The starting design is a helical minibinder of 93 residues, set against the eukaryotic H/ACA ribonucleoprotein complex subunit 2. Its second helix lies across the target's loops and a neighboring helix, while its third helix and the loop before it meet the target's N-terminal stretch.

Target sequence: MEVDTEPAAVERALLTSPLAHPLAEDKLTKKALKVVKKAAKKRHVKRGVREVVKALRKGEKGVVIIAGDISPMDVISHLPVLCEDHSVPYCFVPSKEDLGAAGRTKRPTSCVMIVPGGGQRKSEDTSDYQEGYDECRKAMAKLNAAMTV

Starting binder: SEDERQRKEIRREFNKVIKRIDRLIERTKKLLKKHPHKRYYFRSYIFSLKNYKELSKKIKKSKRSVDKLREALRIMRNATDRLEKQIDEIAAQ

Folding the sequences together gives this model.
């Protein structure tokens, strides 16, 4: 965890939910939100718990980004386990507002799944975001592998 | 100097916080084994405690002023108290 040791910065870091793991650092957060924005423009995203759960259960592949400031956390608490069961990389980002904005909505958004090309039955062009997506997927997979107890 | 003495005292207090966090990690690992249906919560709490431990170590070694080290110590204690309370609440459900 890379956090400034200034007391105010320490306090802000500790305000993030203790259940929001793994939490993306600033660099990964920015990359992930940029990829979400590009994928959302092509409608290659699922937004919200219902759509993401449905996509995962259908076997859709991609990555899942979850807001770390959702309250109550029960709303999204099953997503990390579901992602792991389906071998879909995931991470948390600090702000539901930022996630919503990246997903091209005015409302805060609890989670987003990027489904490259639009899904299993689609093969739409992904060139606008493919490189950034691949970098994020690899980084998230590393974070998921580090989640051992 | 007085500054060096106070820094040494604060570092000892951070060591106590780190030991407390280690005990909480071990207790929470036992809770995880007892309650596999709550694994999302206890696994996440263990990860947070590990992060609190690493942050406490980083603050302890930092070049911040004595006043800032004391404030950060207070913040870490309060956060650890809140996390312990959450762990106990989930365990009791």
């Amino acid at each position: 965890m890379e956090v400034d040791t200034e007391p105010a910065a320490v306090e802000r870091a500790l305000l993030t939910s203790p259940l929001a793991h793994p939490l993306a650092e600033d660099k990964l957060t920015k990359k992930a939100l940029k990829v979400v924005k590009k994928a959302a423009k092509k409608r290659h995203v699922k937004r919200g718990v219902r759509e993401v759960v449905k996509a995962l259960r259908k076997g859709e592949k991609g990555v899942v980004i979850i807001a770390g400031d959702i309250s109550p956390m029960d709303v999204i608490s099953h997503l990390p386990v579901l992602c792991e069961d389906h071998s879909v990389p995931y991470c948390f980002v600090p702000s539901k507002e930022d996630l919503g904005a990246a997903g091209r909505t005015k409302r805060p958004t609890s989670c987003v799944m990027i489904v490259p090309g639009g899904g299993q039955r689609k093969s739409e062009d992904t060139s606008d975001y493919q490189e950034g997506y691949d970098e994020c997927r690899k980084a998230m997979a590393k974070l998921n592998a580090a989640m051992t107890v | 100097s007085e500054d060096e003495r106070q820094r040494k005292e604060i570092r000892r207090e951070f060591n106590k916080v780190i030991k407390r966090i280690d005990r909480l990690i071990e207790r929470t690992k036992k809770l995880l084994k007892k309650h596999p249906h709550k694994r999302y919560y206890f696994r996440s709490y263990i990860f947070s405690l590990k992060n609190y431990k690493e942050l406490s170590k980083k603050i302890k070694k930092s070049k911040r002023s004595v006043d800032k080290l004391r404030e950060a110590l207070r913040i870490m204690r309060n956060a650890t108290d809140r996390l312990e309370k959450q762990i106990d609440e989930i365990a009791a459900q």

No binding is measured here: every structure and outcome is a computed prediction. Mutations are always in the binder, and each variant is built on and compared with the current lead, initially the starting design.

## R64H/E71I

Loop residue Arg64 forms salt bridges with the target's Asp4 and Glu6 and hydrogen-bonds to Thr5, while Glu71 rests on the target's Pro7. How would a binder carrying R64H/E71I fare?

Likely on par with the current lead, which stays. His64 loses the salt bridges but still hydrogen-bonds to Thr5, and Ile71 keeps the Pro7 contact. Those charge pairs seem dispensable in this combination.

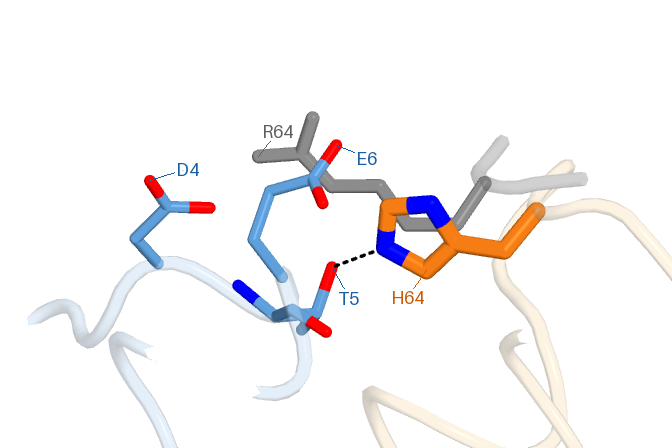
R64H beside the target's Asp4, Thr5 and Glu6, with the old side chain gray, the new one orange and target residues blue. The close-ups each come from a single predicted structure, whose polar contacts are dashed; the text counts only contacts that most of the models share.

## Y45H/Q86L

Tyr45 lies against the target's Pro18 and Leu19, and Gln86 grazes Pro18. In the model, does Y45H/Q86L tighten or loosen the complex?

It loosens the modelled complex. Both replacements keep the same partners, though the binder's Ile46 leaves the target's Val149. A smaller, more polar histidine may cover this nonpolar patch less well.

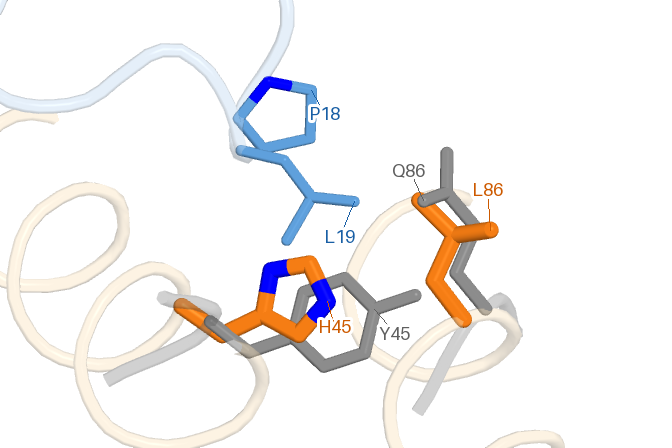
Y45H/Q86L with the target's Pro18 and Leu19.

## F47L/K68I

Phe47 touches the target's His21 and Met147; Lys68 meets its Pro7 and pairs with Glu6. Does F47L/K68I show enhanced predicted affinity?

No, it is comparable, and the current lead stays. Leu47 keeps the old partners and adds Val149, while Ile68 retains only Pro7. Nonpolar bulk may be enough at 47, although a gain there could mask a loss at 68.

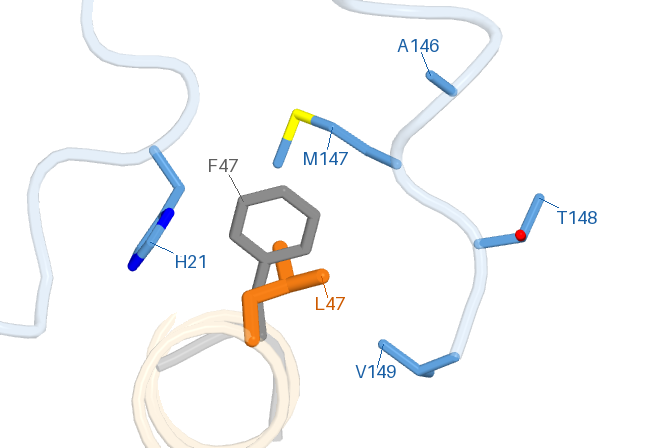
F47L among the target's His21, Met147 and Val149.

## R43K/K58G

Arg43 pairs with the target's Glu84 and touches Val149. Lys58 pairs with the target's Glu2, hydrogen-bonds to the Val3 backbone and leans on Thr5. Is R43K/K58G predicted to be enhancing, neutral or detrimental?

Detrimental, by prediction. Lys43 preserves arginine's contacts, but Gly58 only skims Thr5. Position 58 is the likelier cause, since glycine removes the side chain and tends to destabilize helices.

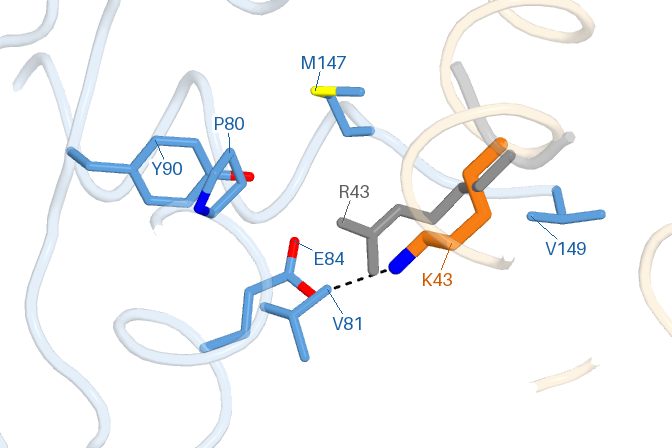
R43K near the target's Glu84 and Val149.

## K68F/M76F

Lys68 sits against the target's Glu6 and Pro7, and Met76 against its Leu14. With K68F/M76F, how would the binder compare?

Likely far worse than the current lead. The model cannot place the binder with confidence, so no new contacts can be read. The rings may be too bulky; lost charge alone is a weak explanation, as the Ile68 variant holds up without it.

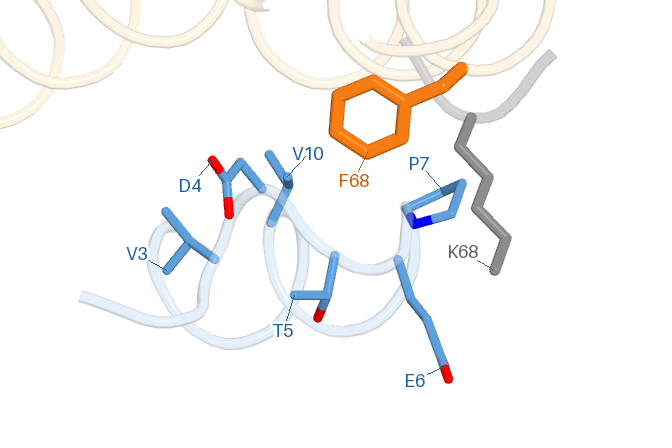
K68F near the target's Glu6, Pro7 and Val10.

## N51M/R64Y

Asn51 touches the target's Met1, and Arg64 engages its Asp4, Thr5 and Glu6. Does N51M/R64Y make the modelled complex tighter or looser?

Much looser. Met51 only brushes Met1 and His21, and the binder's Lys58 loses its bond to the target's Val3 backbone. Tyr64 gives up the salt bridges but hydrogen-bonds to Thr5 and the Glu6 backbone. Since His64 behaves similarly without a penalty, these contacts do not explain so large a drop.

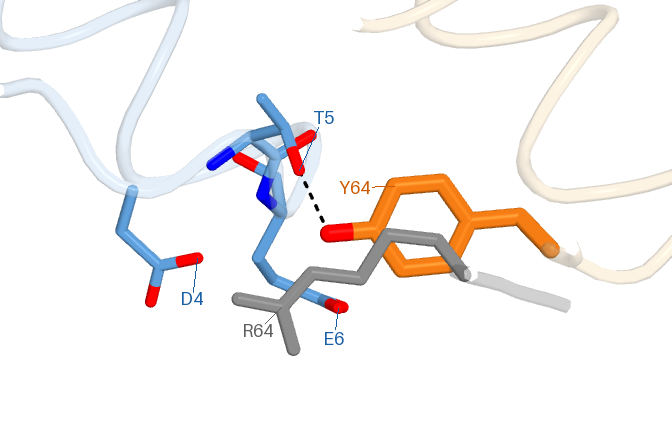
R64Y beside the target's Asp4, Thr5 and Glu6.

## S44G/N51H/A72I

Ser44 rests on the target's Leu19, Asn51 touches its Met1, and Ala72 hardly reaches its Pro7. Is predicted affinity enhanced by S44G/N51H/A72I?

No, it is diminished. Ile72 reaches Pro7 and Val10, but Gly44 trades Leu19 for a backbone hydrogen bond to His21, and His51 finds no stable partner. The binder's Lys58 also lets go of the target's Val3 and Thr5. The losses along the second helix plausibly outweigh the gains.

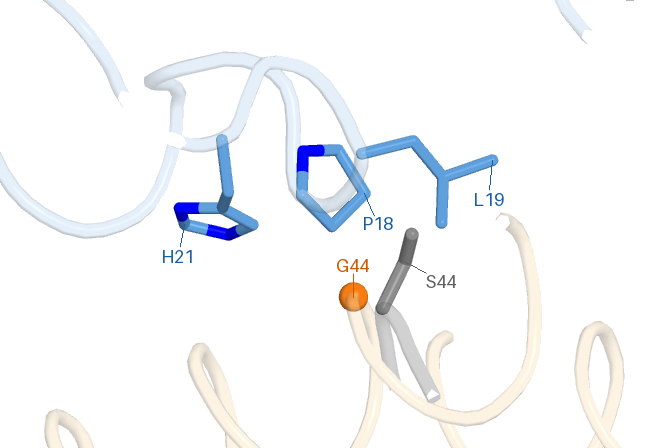
S44G with the target's Pro18, Leu19 and His21.

## R64D/E71K/Q86M

Arg64 pairs with the target's acidic Asp4 and Glu6, Glu71 touches its Pro7, and Gln86 skims its Pro18. How is the computed effect of R64D/E71K/Q86M classified?

As detrimental. Lys71 keeps Pro7 and Met86 settles onto Pro18. Asp64 still hydrogen-bonds to Thr5 but puts a negative charge near Glu6, and that repulsion probably costs more than merely removing the positive charge.

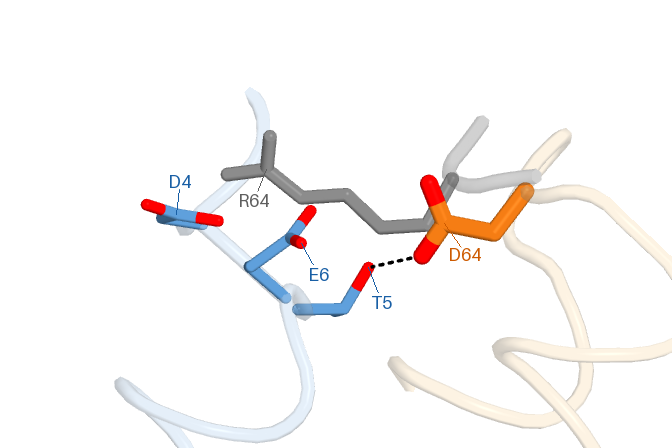
R64D beside the target's Asp4, Thr5 and Glu6.

## Y40W/S44N/I46V

Tyr40 hydrogen-bonds to the backbone of the target's Leu19 and lies on Leu19, Ser77 and Pro80. Ser44 also touches Leu19, and Ile46 meets the target's Val149. How would a binder with Y40W/S44N/I46V fare?

Likely better, and it becomes the current lead. Trp40 drops the hydrogen bond but extends to Met73 and Val81, Asn44 adds His21, and Val46 keeps Val149. The broad indole ring plausibly buries more of this largely nonpolar surface, though its share cannot be separated.

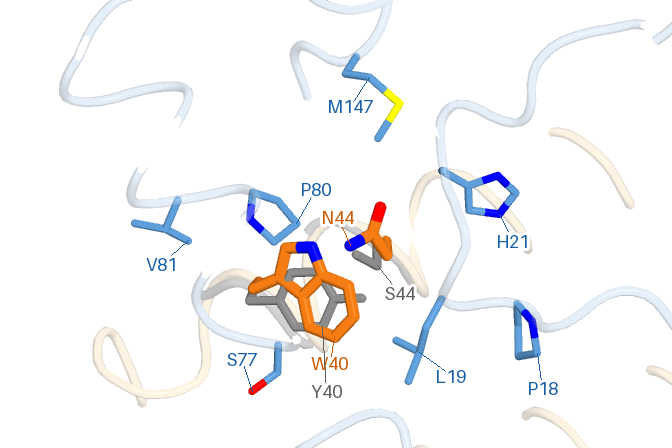
Y40W/S44N amid the target's Leu19, His21, Ser77, Pro80 and Val81.

## A72F/Q86E

Ala72 barely reaches the target's Pro7, and Gln86 now rests on its Pro18. In the model, does A72F/Q86E tighten or loosen the complex?

It loosens it, so neither mutation is kept here. Phe72 meets Pro7 and Val10, while Glu86 only grazes Pro18 and Leu19. The binder's Arg64 and Arg74 gain polar contacts, but its Leu55 leaves the target's Val3 and Val10, and Asn51 leaves Met1. The ring may displace existing packing in this setting.

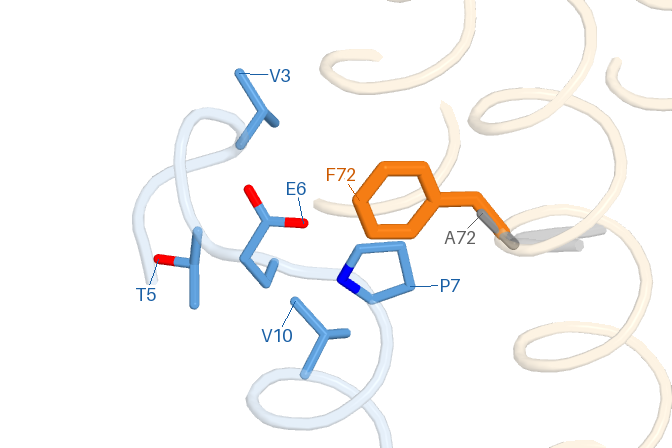
A72F near the target's Val3, Pro7 and Val10.

## N51D/Q86E

Asn51 touches the target's Met1, and Gln86 its Pro18. Does N51D/Q86E show enhanced predicted affinity?

Yes, and both mutations enter the current lead. Asp51 stays on Met1, and Glu86 again just brushes Pro18 and Leu19. The binder's Asn44 gains a hydrogen bond to the Leu19 backbone, and its Phe47 reaches the target's Thr148. The benefit may be indirect, since the mutated residues' own contacts do not explain it.

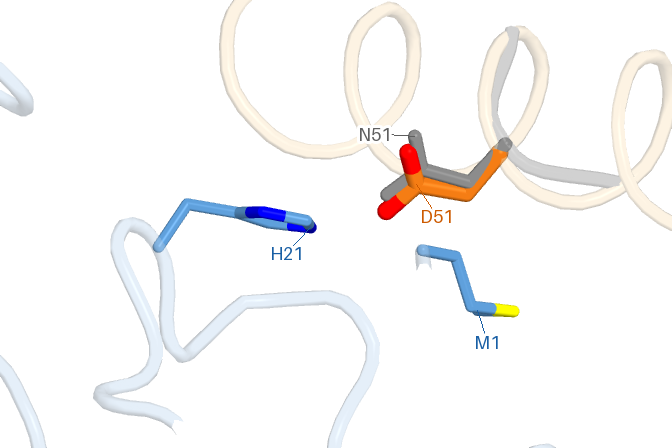
N51D with the target's Met1 and His21.

## R43Q/E86R

Arg43 pairs with the target's Glu84 and touches Val149, while Glu86 skims its Pro18 and Leu19. Is R43Q/E86R expected to be enhancing, neutral or detrimental?

Detrimental, in the model. Gln43 keeps Val149 but loses the salt bridge, Arg86 has no lasting contact, and the binder's Asn44 loses its bond to Leu19. Removing the charge opposite Glu84 is a plausible cause.

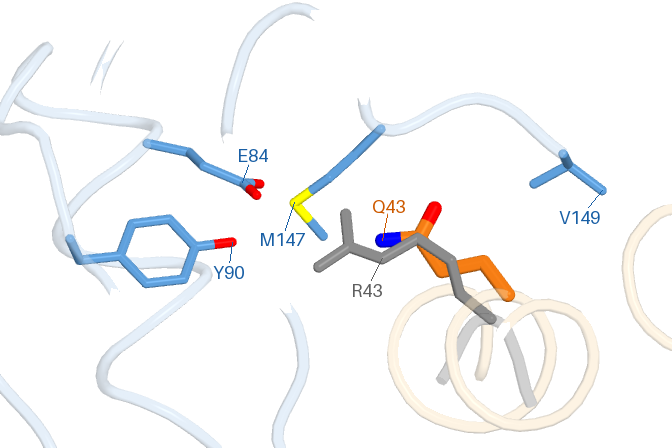
R43Q near the target's Glu84 and Val149.

## A72F/I90K

Ala72 sits at the edge of the target's Pro7, and Ile90 has no stable partner. Carrying A72F/I90K, how would the binder compare?

Likely better, making this the current lead. Phe72 covers the target's Glu6, Pro7 and Val10, and Lys90 forms a salt bridge with its Asp74. The binder's Lys58 and Arg64 gain contacts at Val3, though Leu55 leaves it and the Asn44 bond to Leu19 is lost. Because A72F also appears in a poorer variant, the new charge pair or the changed background may make the difference.

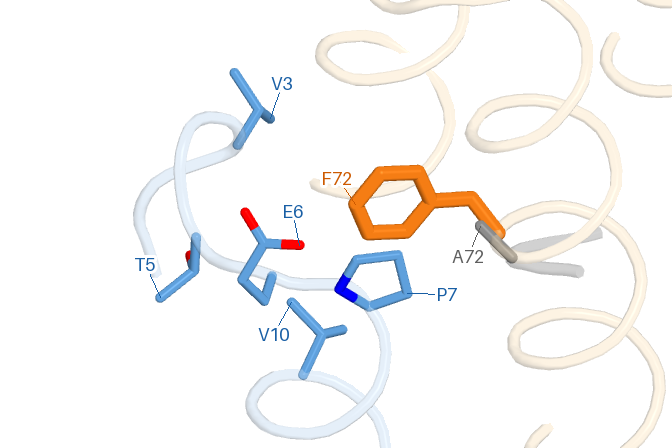
A72F beside the target's Glu6, Pro7 and Val10.

## R64N/L83Y

Arg64 now hydrogen-bonds to the target's Val3 and Thr5 backbone, touches Asp4 and pairs with Glu6. Leu83 rests on the target's Pro18. Does R64N/L83Y tighten or loosen the modelled complex?

It loosens it greatly. Tyr83 stays on Pro18, but Asn64 makes no lasting contact, and the binder's Arg74 loses its salt bridge to the target's Glu11. Asparagine may be too short to hold this stretch, and the tyrosine could add crowding.

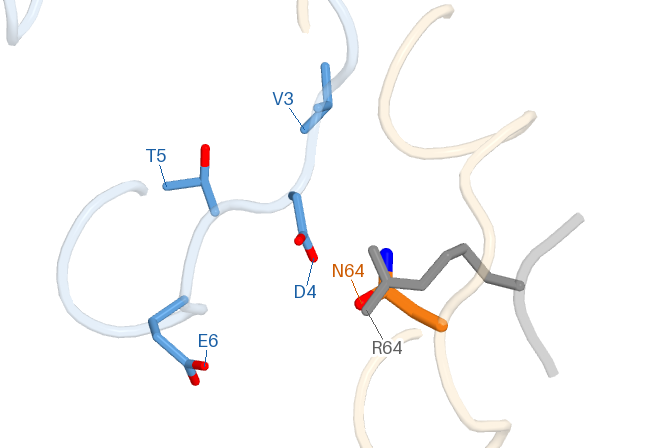
R64N near the target's Val3, Asp4, Thr5 and Glu6.

## K58M/E71F

Lys58 lies on the target's Val3, and Glu71 on its Pro7. Is predicted affinity enhanced by K58M/E71F?

No, it is sharply diminished. Met58 shifts to Glu6, and Phe71 has no steady partner. The binder's Leu55 trades the target's Met1 for Val10, and Arg64 loses Asp4 and its bond to the Thr5 backbone. The pair seems to unsettle the hold on the target's N-terminus.

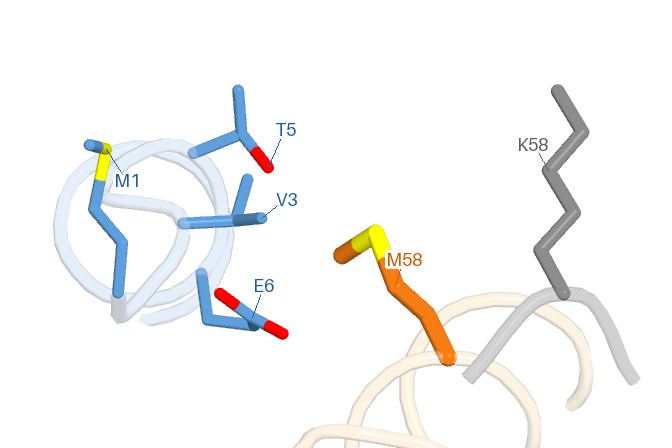
K58M near the target's Met1, Val3, Thr5 and Glu6.

## The resulting design

The best design carries Y40W/S44N/I46V/N51D/A72F/Q86E/I90K. It is predicted to bind far better than the start, with a confidently modelled interface.

Final binder: SEDERQRKEIRREFNKVIKRIDRLIERTKKLLKKHPHKRWYFRNYVFSLKDYKELSKKIKKSKRSVDKLREFLRIMRNATDRLEKEIDEKAAQ

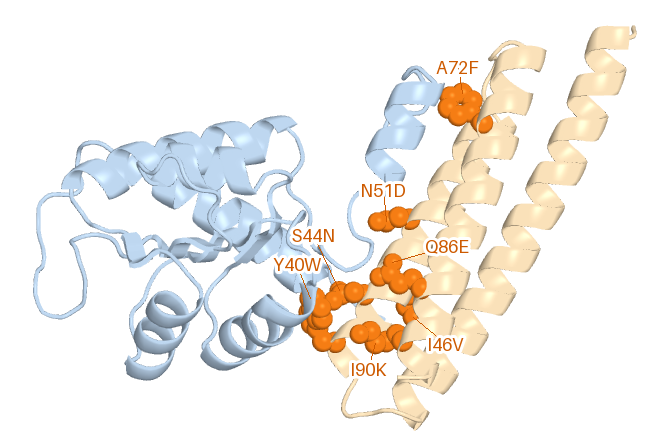
The whole final complex, with the target pale blue, the binder pale orange and side chains that differ from the start as orange spheres.

## What the target wants

The predictions favor broad nonpolar cover around the target's Pro18, Leu19 and His21. Binder Trp40 spreads from Leu19 to Val81, supported by Tyr41 and Tyr45, while the small polar Asn44 and Ser48 fit beside His21. Position 47 seems to accept phenylalanine or leucine. Binder Tyr52, Leu55, Met76 and Ala79 surround the target's Leu14, and Phe72, in the right company, covers Pro7 and Val10.

Around that core, they favor long, positive side chains facing the target's acids: Arg43 at Glu84, Lys90 at Asp74, Arg74 at Glu11, and Arg64 and Lys68 at Glu6. Binder Lys58 and Arg64 also hold the N-terminal stretch, though variants with His64 or Ile68 come out comparable. Acidic residues at 51 and 86 are favored as a pair.

They disfavor variants with glycine at 44 or 58, methionine at 58, methionine or histidine at 51, glutamine at 43, aspartate, asparagine or tyrosine at 64, or new aromatic rings at 68, 71, 76 or 83. Every variant combines mutations, so each single-position preference remains an inference.